Biochemist: The target is ADP-ribosylation factor-like protein 1: GFFSTIFSSLFGTREMRILILGLDGAGKTTILYRLQVGEVVTTIPTIGFNVETVTYKNLKFQVWDLGGQTSIRPYWRCYYSNTDAVIYVVDSCDRDRIGTSKSELVAMLEEEELKKAILVVFANKQDMEQAMTPTEMANALGLPALKDRKWQIFKTSATKGTGLDEAMEWLVEALKSRQ

The starting design is a 65-residue minibinder: QLRIVARGRLTYDPENGILTGIITLTITDDDESLEIIFIVIVPARNEEERERAIREFRREFRRFQ

Co-folded model of the target and the binder:
Amino acid sequence: GFFSTIFSSLFGTREMRILILGLDGAGKTTILYRLQVGEVVTTIPTIGFNVETVTYKNLKFQVWDLGGQTSIRPYWRCYYSNTDAVIYVVDSCDRDRIGTSKSELVAMLEEEELKKAILVVFANKQDMEQAMTPTEMANALGLPALKDRKWQIFKTSATKGTGLDEAMEWLVEALKSRQ
Amino acid sequence: QLRIVARGRLTYDPENGILTGIITLTITDDDESLEIIFIVIVPARNEEERERAIREFRREFRRFQ
């Protein structure tokens, strides 16, 4: 198959829409490709604002950068429809932009189409000494103050592949237990 | 054996002043398929910007072929 077997329990007839979002450089594309078997595509667009959509069976993953795309932001709403989960990827070493990551997260979670979406935060790049701890990240992003939202944070390293299985298993179980 | 087919399409939205380029990759391996779609949104608020965006997208799409 093209995707990790962790997702096999989600296969069916109902579309399952998962967004992977975060600032540029957070590791979103590397995470997406680690969920797939092998590297089938090495070319990506280099112009404009880009949304990447990967469709396999009933699963649809959509990926775009929250940062660095200024005038195109109003068009993001087109891609929030019927979202089941958001994977929010944050560079644990990027202390300079953690406030921006919080602002983008808060704005995104206010969207009506995302009100019921499960949130999982990947504290990515945890393999580096200067990385913020998950507790530091959760506080900086305002996660403990969220209400009426199923969320969790996980240590991940997309380049080393650590933490991804645990995070994805949690997400799959959360999606299955939600009716 | 993997087979990759690329298709490109342009759509102009004059009301919002944007050009949307769509690159669709269909990857097939025996009895399975994977679809990857890149949606490229470029400002095109006047004729000059539109013509430039079209040329840029065509150049970009050639990289996938």
């Amino acid at each position: 198959g093209f995707f990790s077997t962790i997702f096999s329990s989600l296969f069916g007839t109902r579309e399952m829409r998962i967004l992977i979002l975060g600032l540029d450089g957070a590791g979103k594309t590397t995470i997406l490709y680690r969920l797939q078997v092998g590297e089938v595509v090495t070319t990506i667009p280099t112009i404009g604002f880009n949304v990447e959509t990967v469709t396999y069976k009933n699963l649809k993953f959509q990926v775009w950068d929250l940062g660095g795309q200024t005038s195109i932001r109003p068009y993001w709403r087109c891609y929030y429809s019927n979202t089941d989960a958001v994977i929010y990827v944050v560079d644990s070493c990027d202390r300079d932009r953690i406030g921006t990551s919080k602002s983008e997260l808060v704005a995104m979670l206010e969207e009506e189409e995302l009100k019921k979406a499960i949130l999982v935060v990947f504290a990515n790049k945890q393999d580096m000494e200067q990385a913020m701890t998950p507790t530091e990240m959760a506080n900086a992003l305002g996660l403990p103050a969220l209400k009426d939202r199923k969320w969790q944070i996980f240590k991940t390293s997309a380049t080393k592949g650590t933490g991804l299985d645990e995070a994805m298993e949690w997400l799959v179980e959360a999606l299955k237990s939600r009716q | 054996q993997l087979r990759i087919v690329a298709r490109g399409r342009l759509t102009y939205d004059p009301e919002n002043g944007i050009l949307t380029g769509i690159i669709t990759l269909t990857i097939t391996d025996d009895d399975e398929s994977l679809e990857i779609i890149f949606i490229v949104i470029v400002p095109a608020r006047n004729e000059e910007e539109r013509e430039r965006a079209i040329r840029e997208f065509r150049r970009e799409f050639r990289r996938f072929q």

Where do they meet?

Structural biologist: The binder's third strand pairs with the target strand running from F49 to T55. The target's F2 and Y56 lie at one end, its Y75 and Y79 at the other, and the binder's helix rests on the target loop from T43 to I47. All structures and outcomes here are computed predictions, untested by experiment.

Biochemist: What does E32V do on the binder's third strand?

Structural biologist: Computed binding goes down sharply. Valine touches the target's Y56 but gives up glutamate's hydrogen bond to it and the contact with target F2, which may anchor this end.

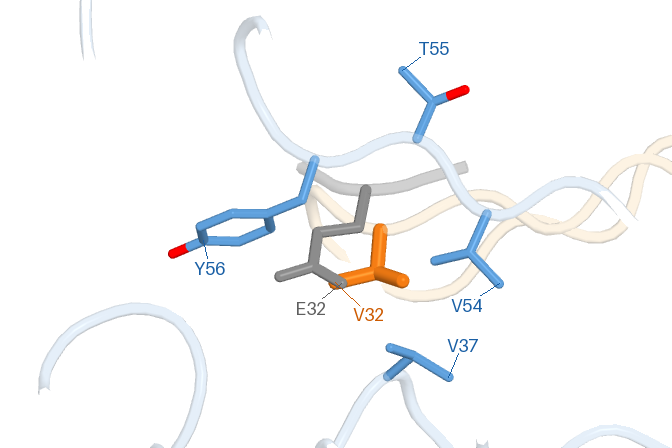
E32V, with the old side chain in gray, the new in orange, and target V37, V54, T55 and Y56 in blue. Each close-up shows one of several predicted models, with close polar atoms joined by dashes; a bond that most other predictions lack is treated as absent in the text.

Biochemist: And I41T, toward that strand's other end?

Structural biologist: It ranks far lower. Isoleucine lies against the target's F49 and Y75, and the smaller, polar threonine probably suits those rings poorly. The mutant cannot be placed reliably, so its contacts are unknown.

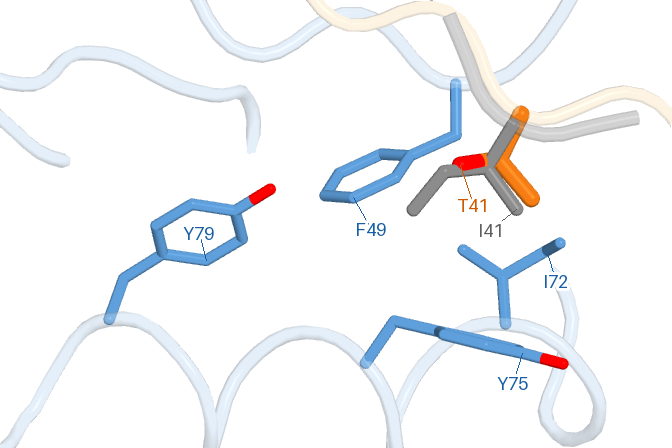
I41T with target F49, I72, Y75 and Y79.

Biochemist: What about S33I, on the same strand?

Structural biologist: Predicted binding is greatly reduced. Both side chains only graze the target's F2 and Y56. Contacts with target V41 and F49 disappear elsewhere, but nothing local explains the drop.

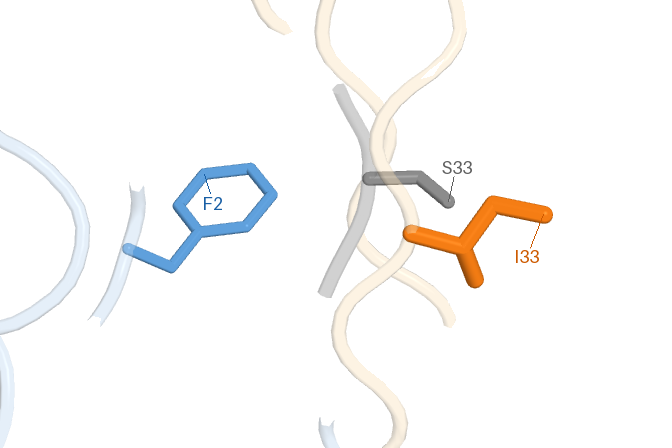
S33I beside target F2.

Biochemist: How does I39H fare?

Structural biologist: It is predicted to bind worse. Histidine replaces nonpolar contact with the target's Y79 by a hydrogen bond, while other binder residues lose touch with target V41 and P45. The new bond may not repay the cost of partly burying a polar ring.

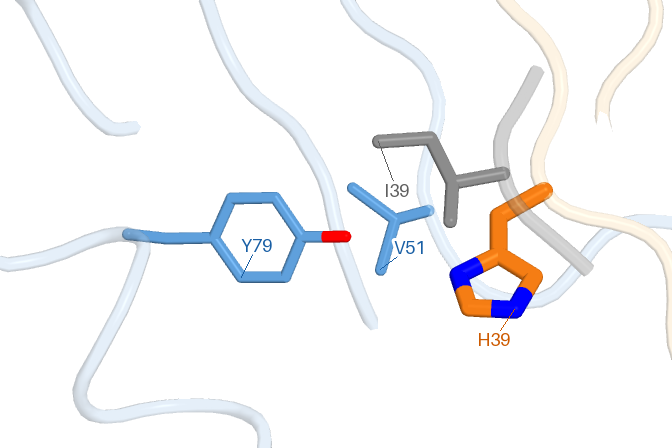
I39H with target V51 and Y79.

Biochemist: And N16H, in a binder loop?

Structural biologist: This mutant ranks lower. Asparagine rests against the target's Y75, whereas histidine hardly reaches it, perhaps because the ring fits this spot less well.

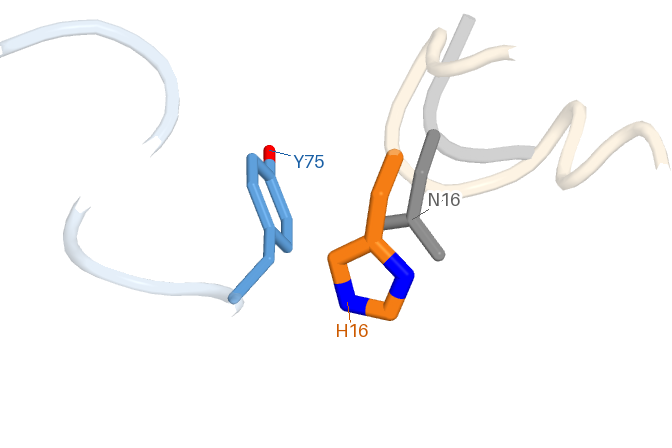
N16H beside target Y75.

Biochemist: What happens with I36H, midway along the third strand?

Structural biologist: Predicted binding is improved, making this the best design so far. Histidine keeps isoleucine's contacts with the target's V41 and V54, reaches its Y33 and hydrogen bonds to its E52. This partly polar patch seems to suit a ring that can both pack and bond.

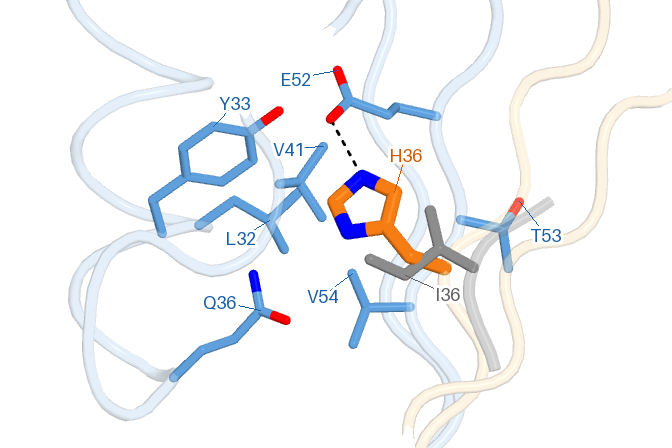
I36H among target Y33, V41, E52 and V54.

Biochemist: And adding I41Y to that?

Structural biologist: Computed binding goes up, and both mutations carry forward. Tyrosine retains the backbone bond and packing with the target's F49, adds contacts with its V51 and Y75, and hydrogen bonds to its Y79. A large ring with a polar tip appears to complement this aromatic cluster.

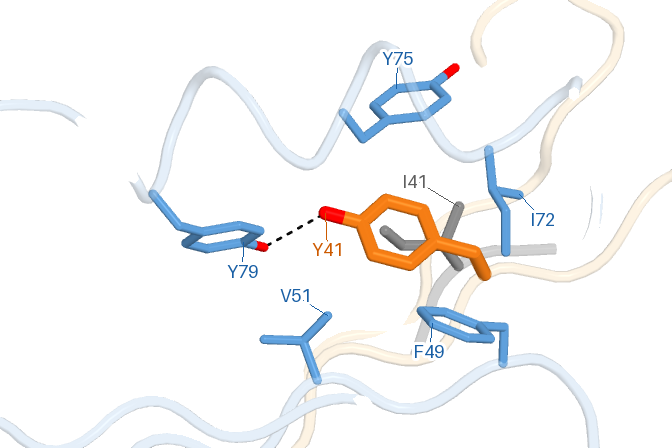
I41Y among target F49, V51, Y75 and Y79.

Biochemist: What does the reversal H36I do now?

Structural biologist: It is predicted to destabilize the complex severely. Isoleucine touches the target's I44, V51 and V54, but loses its Y33 and the side-chain bond to its E52. That supports a specific role for histidine, which stays.

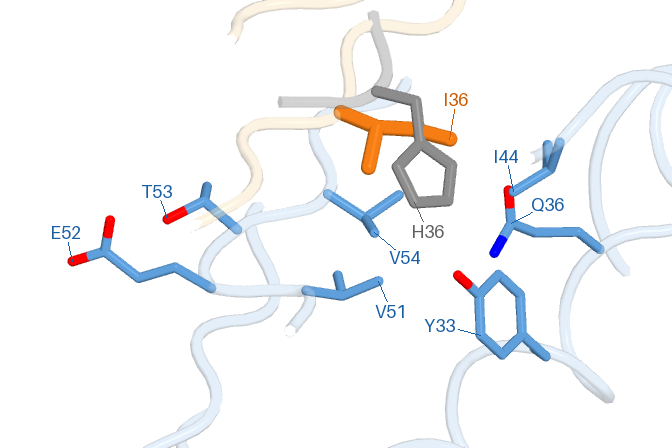
H36I with target Y33, I44, V51, E52 and V54.

Biochemist: And I37W, next door?

Structural biologist: It ranks far below the best design so far. Binder I37 pairs through its backbone with target T53. Tryptophan's bulk might disturb that pairing, though no dependable pose emerges to show it.

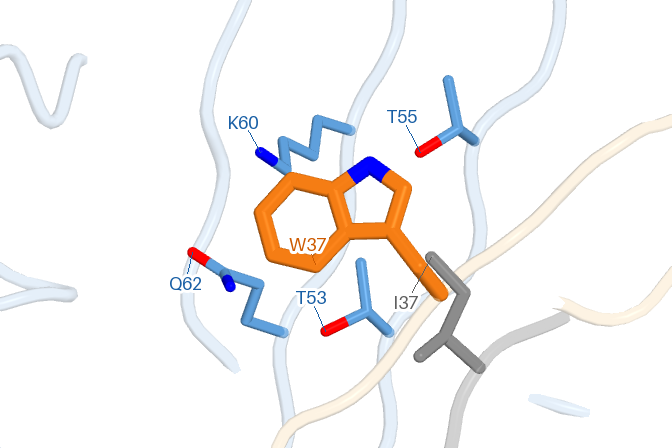
I37W overlaid on the earlier pose, near target T53, T55, K60 and Q62.

Biochemist: What about E32P?

Structural biologist: Predicted binding is much reduced. Glutamate's contacts with the target's F2 and Y56 vanish, and proline makes no lasting replacement. Binder L2 and I27 also lose target F2, suggesting that the constrained backbone unsettles this whole end.

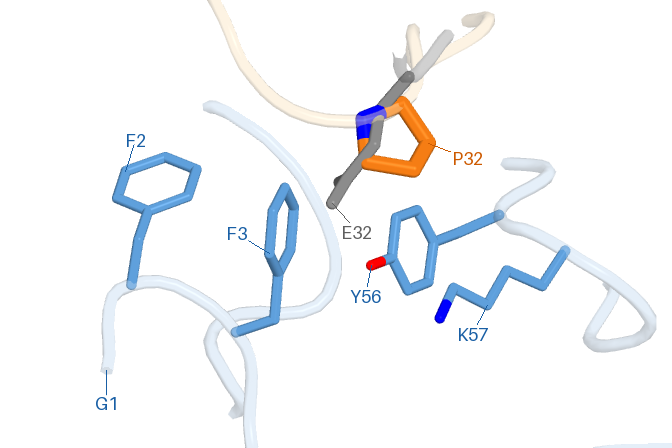
E32P with target F2, Y56 and K57.

Biochemist: Suppose S33D is combined with R63N in the helix?

Structural biologist: The pair is predicted to bind far worse. Aspartate makes no stable target contact. The short asparagine loses arginine's hydrogen bond to the backbone of target I44 and only brushes target T43. Either mutation could be responsible.

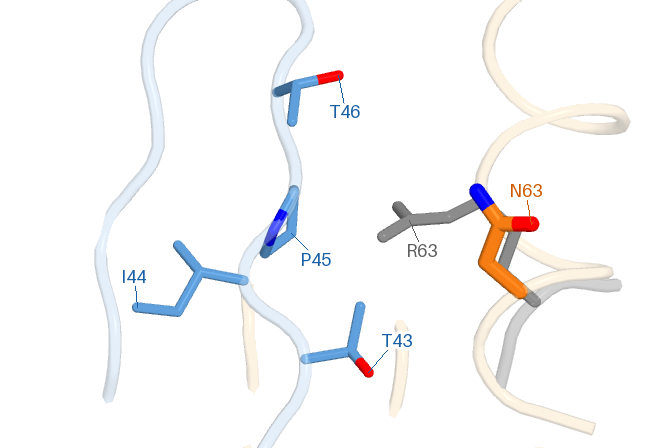
R63N beside target T43, I44, P45 and T46.

Biochemist: And D29R on the second strand, with F38R on the third?

Structural biologist: Together they are predicted to stabilize the complex, and both join the best design so far. Binder R29 keeps the contact with target F2 and adds hydrogen bonds to the target backbone at G1, V37 and E39. Binder R38 trades much of phenylalanine's packing for bonds to the target's N50 and I44 backbone. Long hydrogen-bond donors plausibly suit exposed loop carbonyls, but neither mutation can be credited alone.

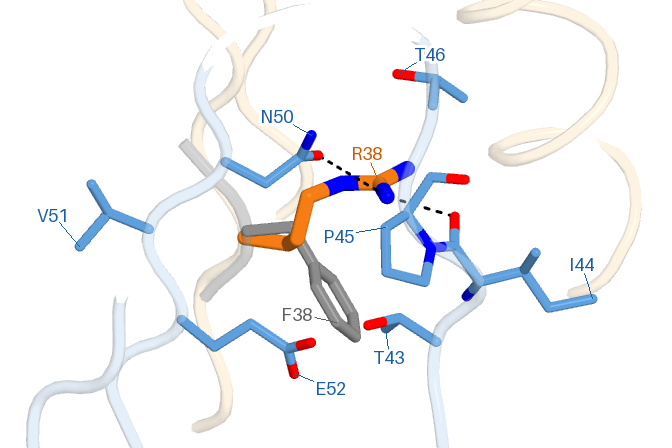
F38R among target I44, P45, N50 and E52.

Biochemist: What does E60Y do in the helix?

Structural biologist: Computed binding goes down. Tyrosine covers more of the target loop, touching I44, P45 and I47, but the backbone hydrogen bond moves from target I44 to P45. Binder H36 also loses target Y33, so changes elsewhere may outweigh the added packing.

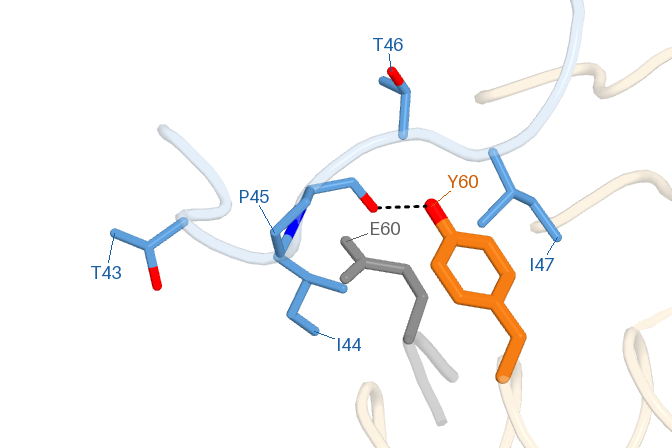
E60Y against target I44, P45 and I47.

Biochemist: How about E32F?

Structural biologist: It ranks much lower. In the best design so far, glutamate hydrogen bonds to target Y56 and forms a salt bridge with target K57. Phenylalanine contacts the target's V37 and Y56 but can make neither polar link, a likely weakness shared with valine and proline.

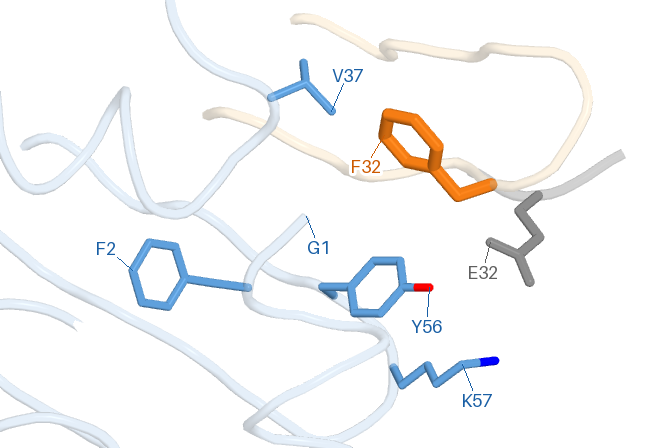
E32F with target F2, V37, Y56 and K57.

Biochemist: And F64D, near the helix's end?

Structural biologist: Computed binding drops steeply. The ring resting on target T43 gives way to a small carboxylate beside target I44, probably a poor neighbor for a charge.

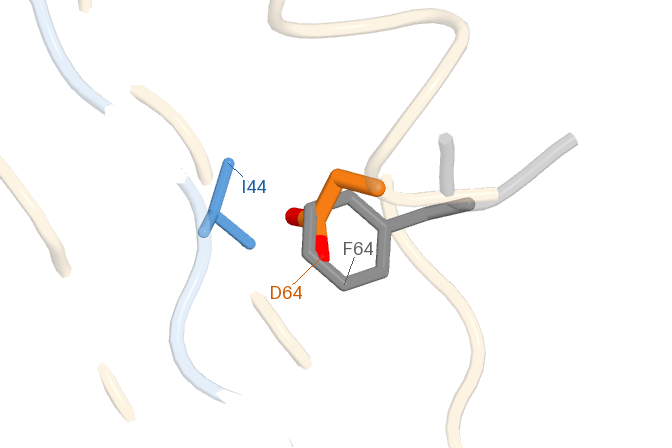
F64D beside target I44.

Biochemist: What about E35F together with E60R?

Structural biologist: This mutant is predicted to bind much worse. Binder position 35 loses its backbone pairing with target T55, while arginine bonds to the target backbone at T46 instead of I44. A frayed strand pairing is a plausible cause, but the two effects cannot be separated.

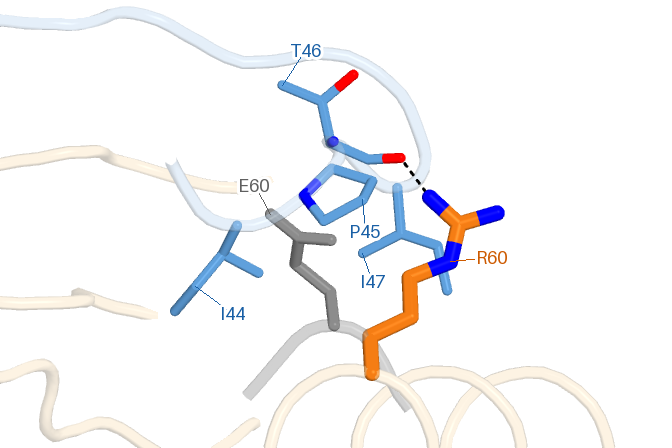
E60R with target I44, P45, T46 and I47.

Biochemist: And I18L on the second strand, with H36R?

Structural biologist: Predicted binding is strongly reduced. Leucine still touches target Y75. Arginine keeps the target's Y33 and V54, bonds to its Q36 and forms a salt bridge with its E52. These contacts don't explain the result, although some with target E39 and V41 are lost elsewhere, and neither mutation is isolated.

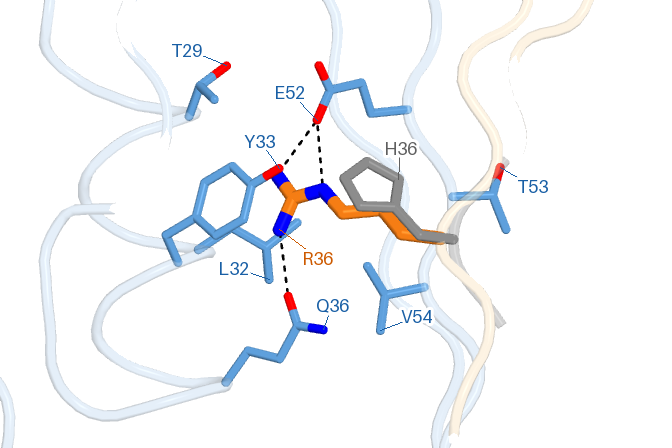
H36R among target Y33, Q36, E52 and V54.

Biochemist: What does the reversal Y41I do?

Structural biologist: It ranks far lower. Isoleucine preserves the backbone pairing and the contacts with target F49 and Y75, but cannot hydrogen bond to target Y79. Tyrosine's hydroxyl, perhaps along with its larger ring, therefore seems important.

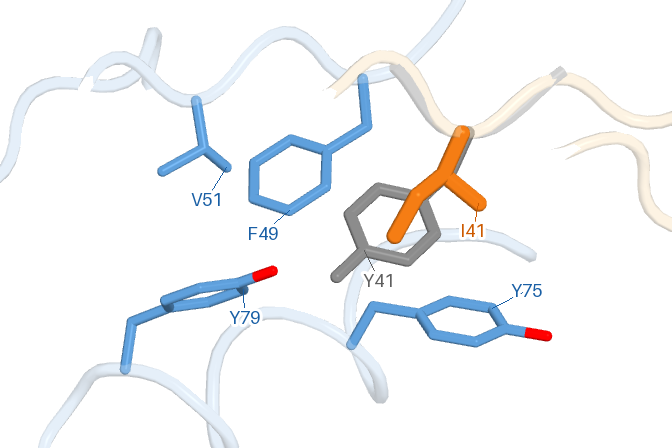
Y41I with target F49, V51, Y75 and Y79.

Biochemist: Which design is best overall?

Structural biologist: The one carrying D29R, I36H, F38R and I41Y, which ranks far above the start and has a confidently predicted interface: QLRIVARGRLTYDPENGILTGIITLTITRDDESLEHIRIVYVPARNEEERERAIREFRREFRRFQ

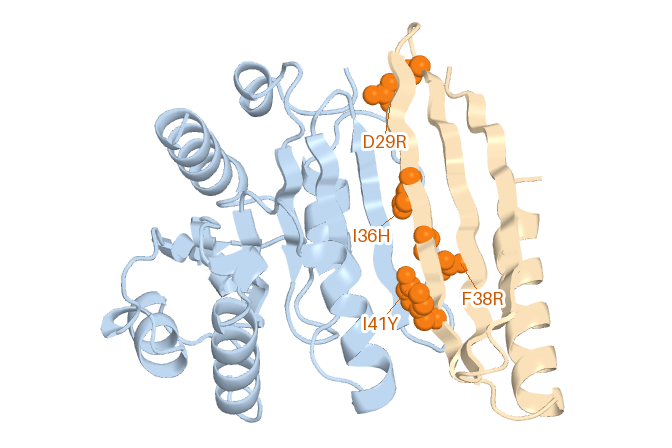
The final complex, with the target in pale blue, the binder in pale orange and the side chains changed from the start as orange spheres.

Biochemist: So what does this target want from a binder?

Structural biologist: The predictions favor a strand whose positions 35, 37, 39 and 41 pair with the target backbone, carrying side chains that combine packing with well-placed hydrogen bonds. That means glutamate at 32 for the target's Y56 and K57, histidine at 36 for its Y33 and E52, and tyrosine at 41 for its F49, Y75 and Y79. Arginines at 29 and 38, favored as a pair, reach the target's loop backbones. Binder L34, never varied, supplies nonpolar packing, while binder E60 and F64 hold the helix against the target's I44 and T43.

The predictions argue against nonpolar residues or proline at binder position 32, isoleucine at 33 or 36, tryptophan at 37, histidine at 16 or 39, smaller branched residues at 41, tyrosine at 60 and aspartate at 64. Extra local contacts are not enough, since several mutants gain them, lose others elsewhere and rank lower.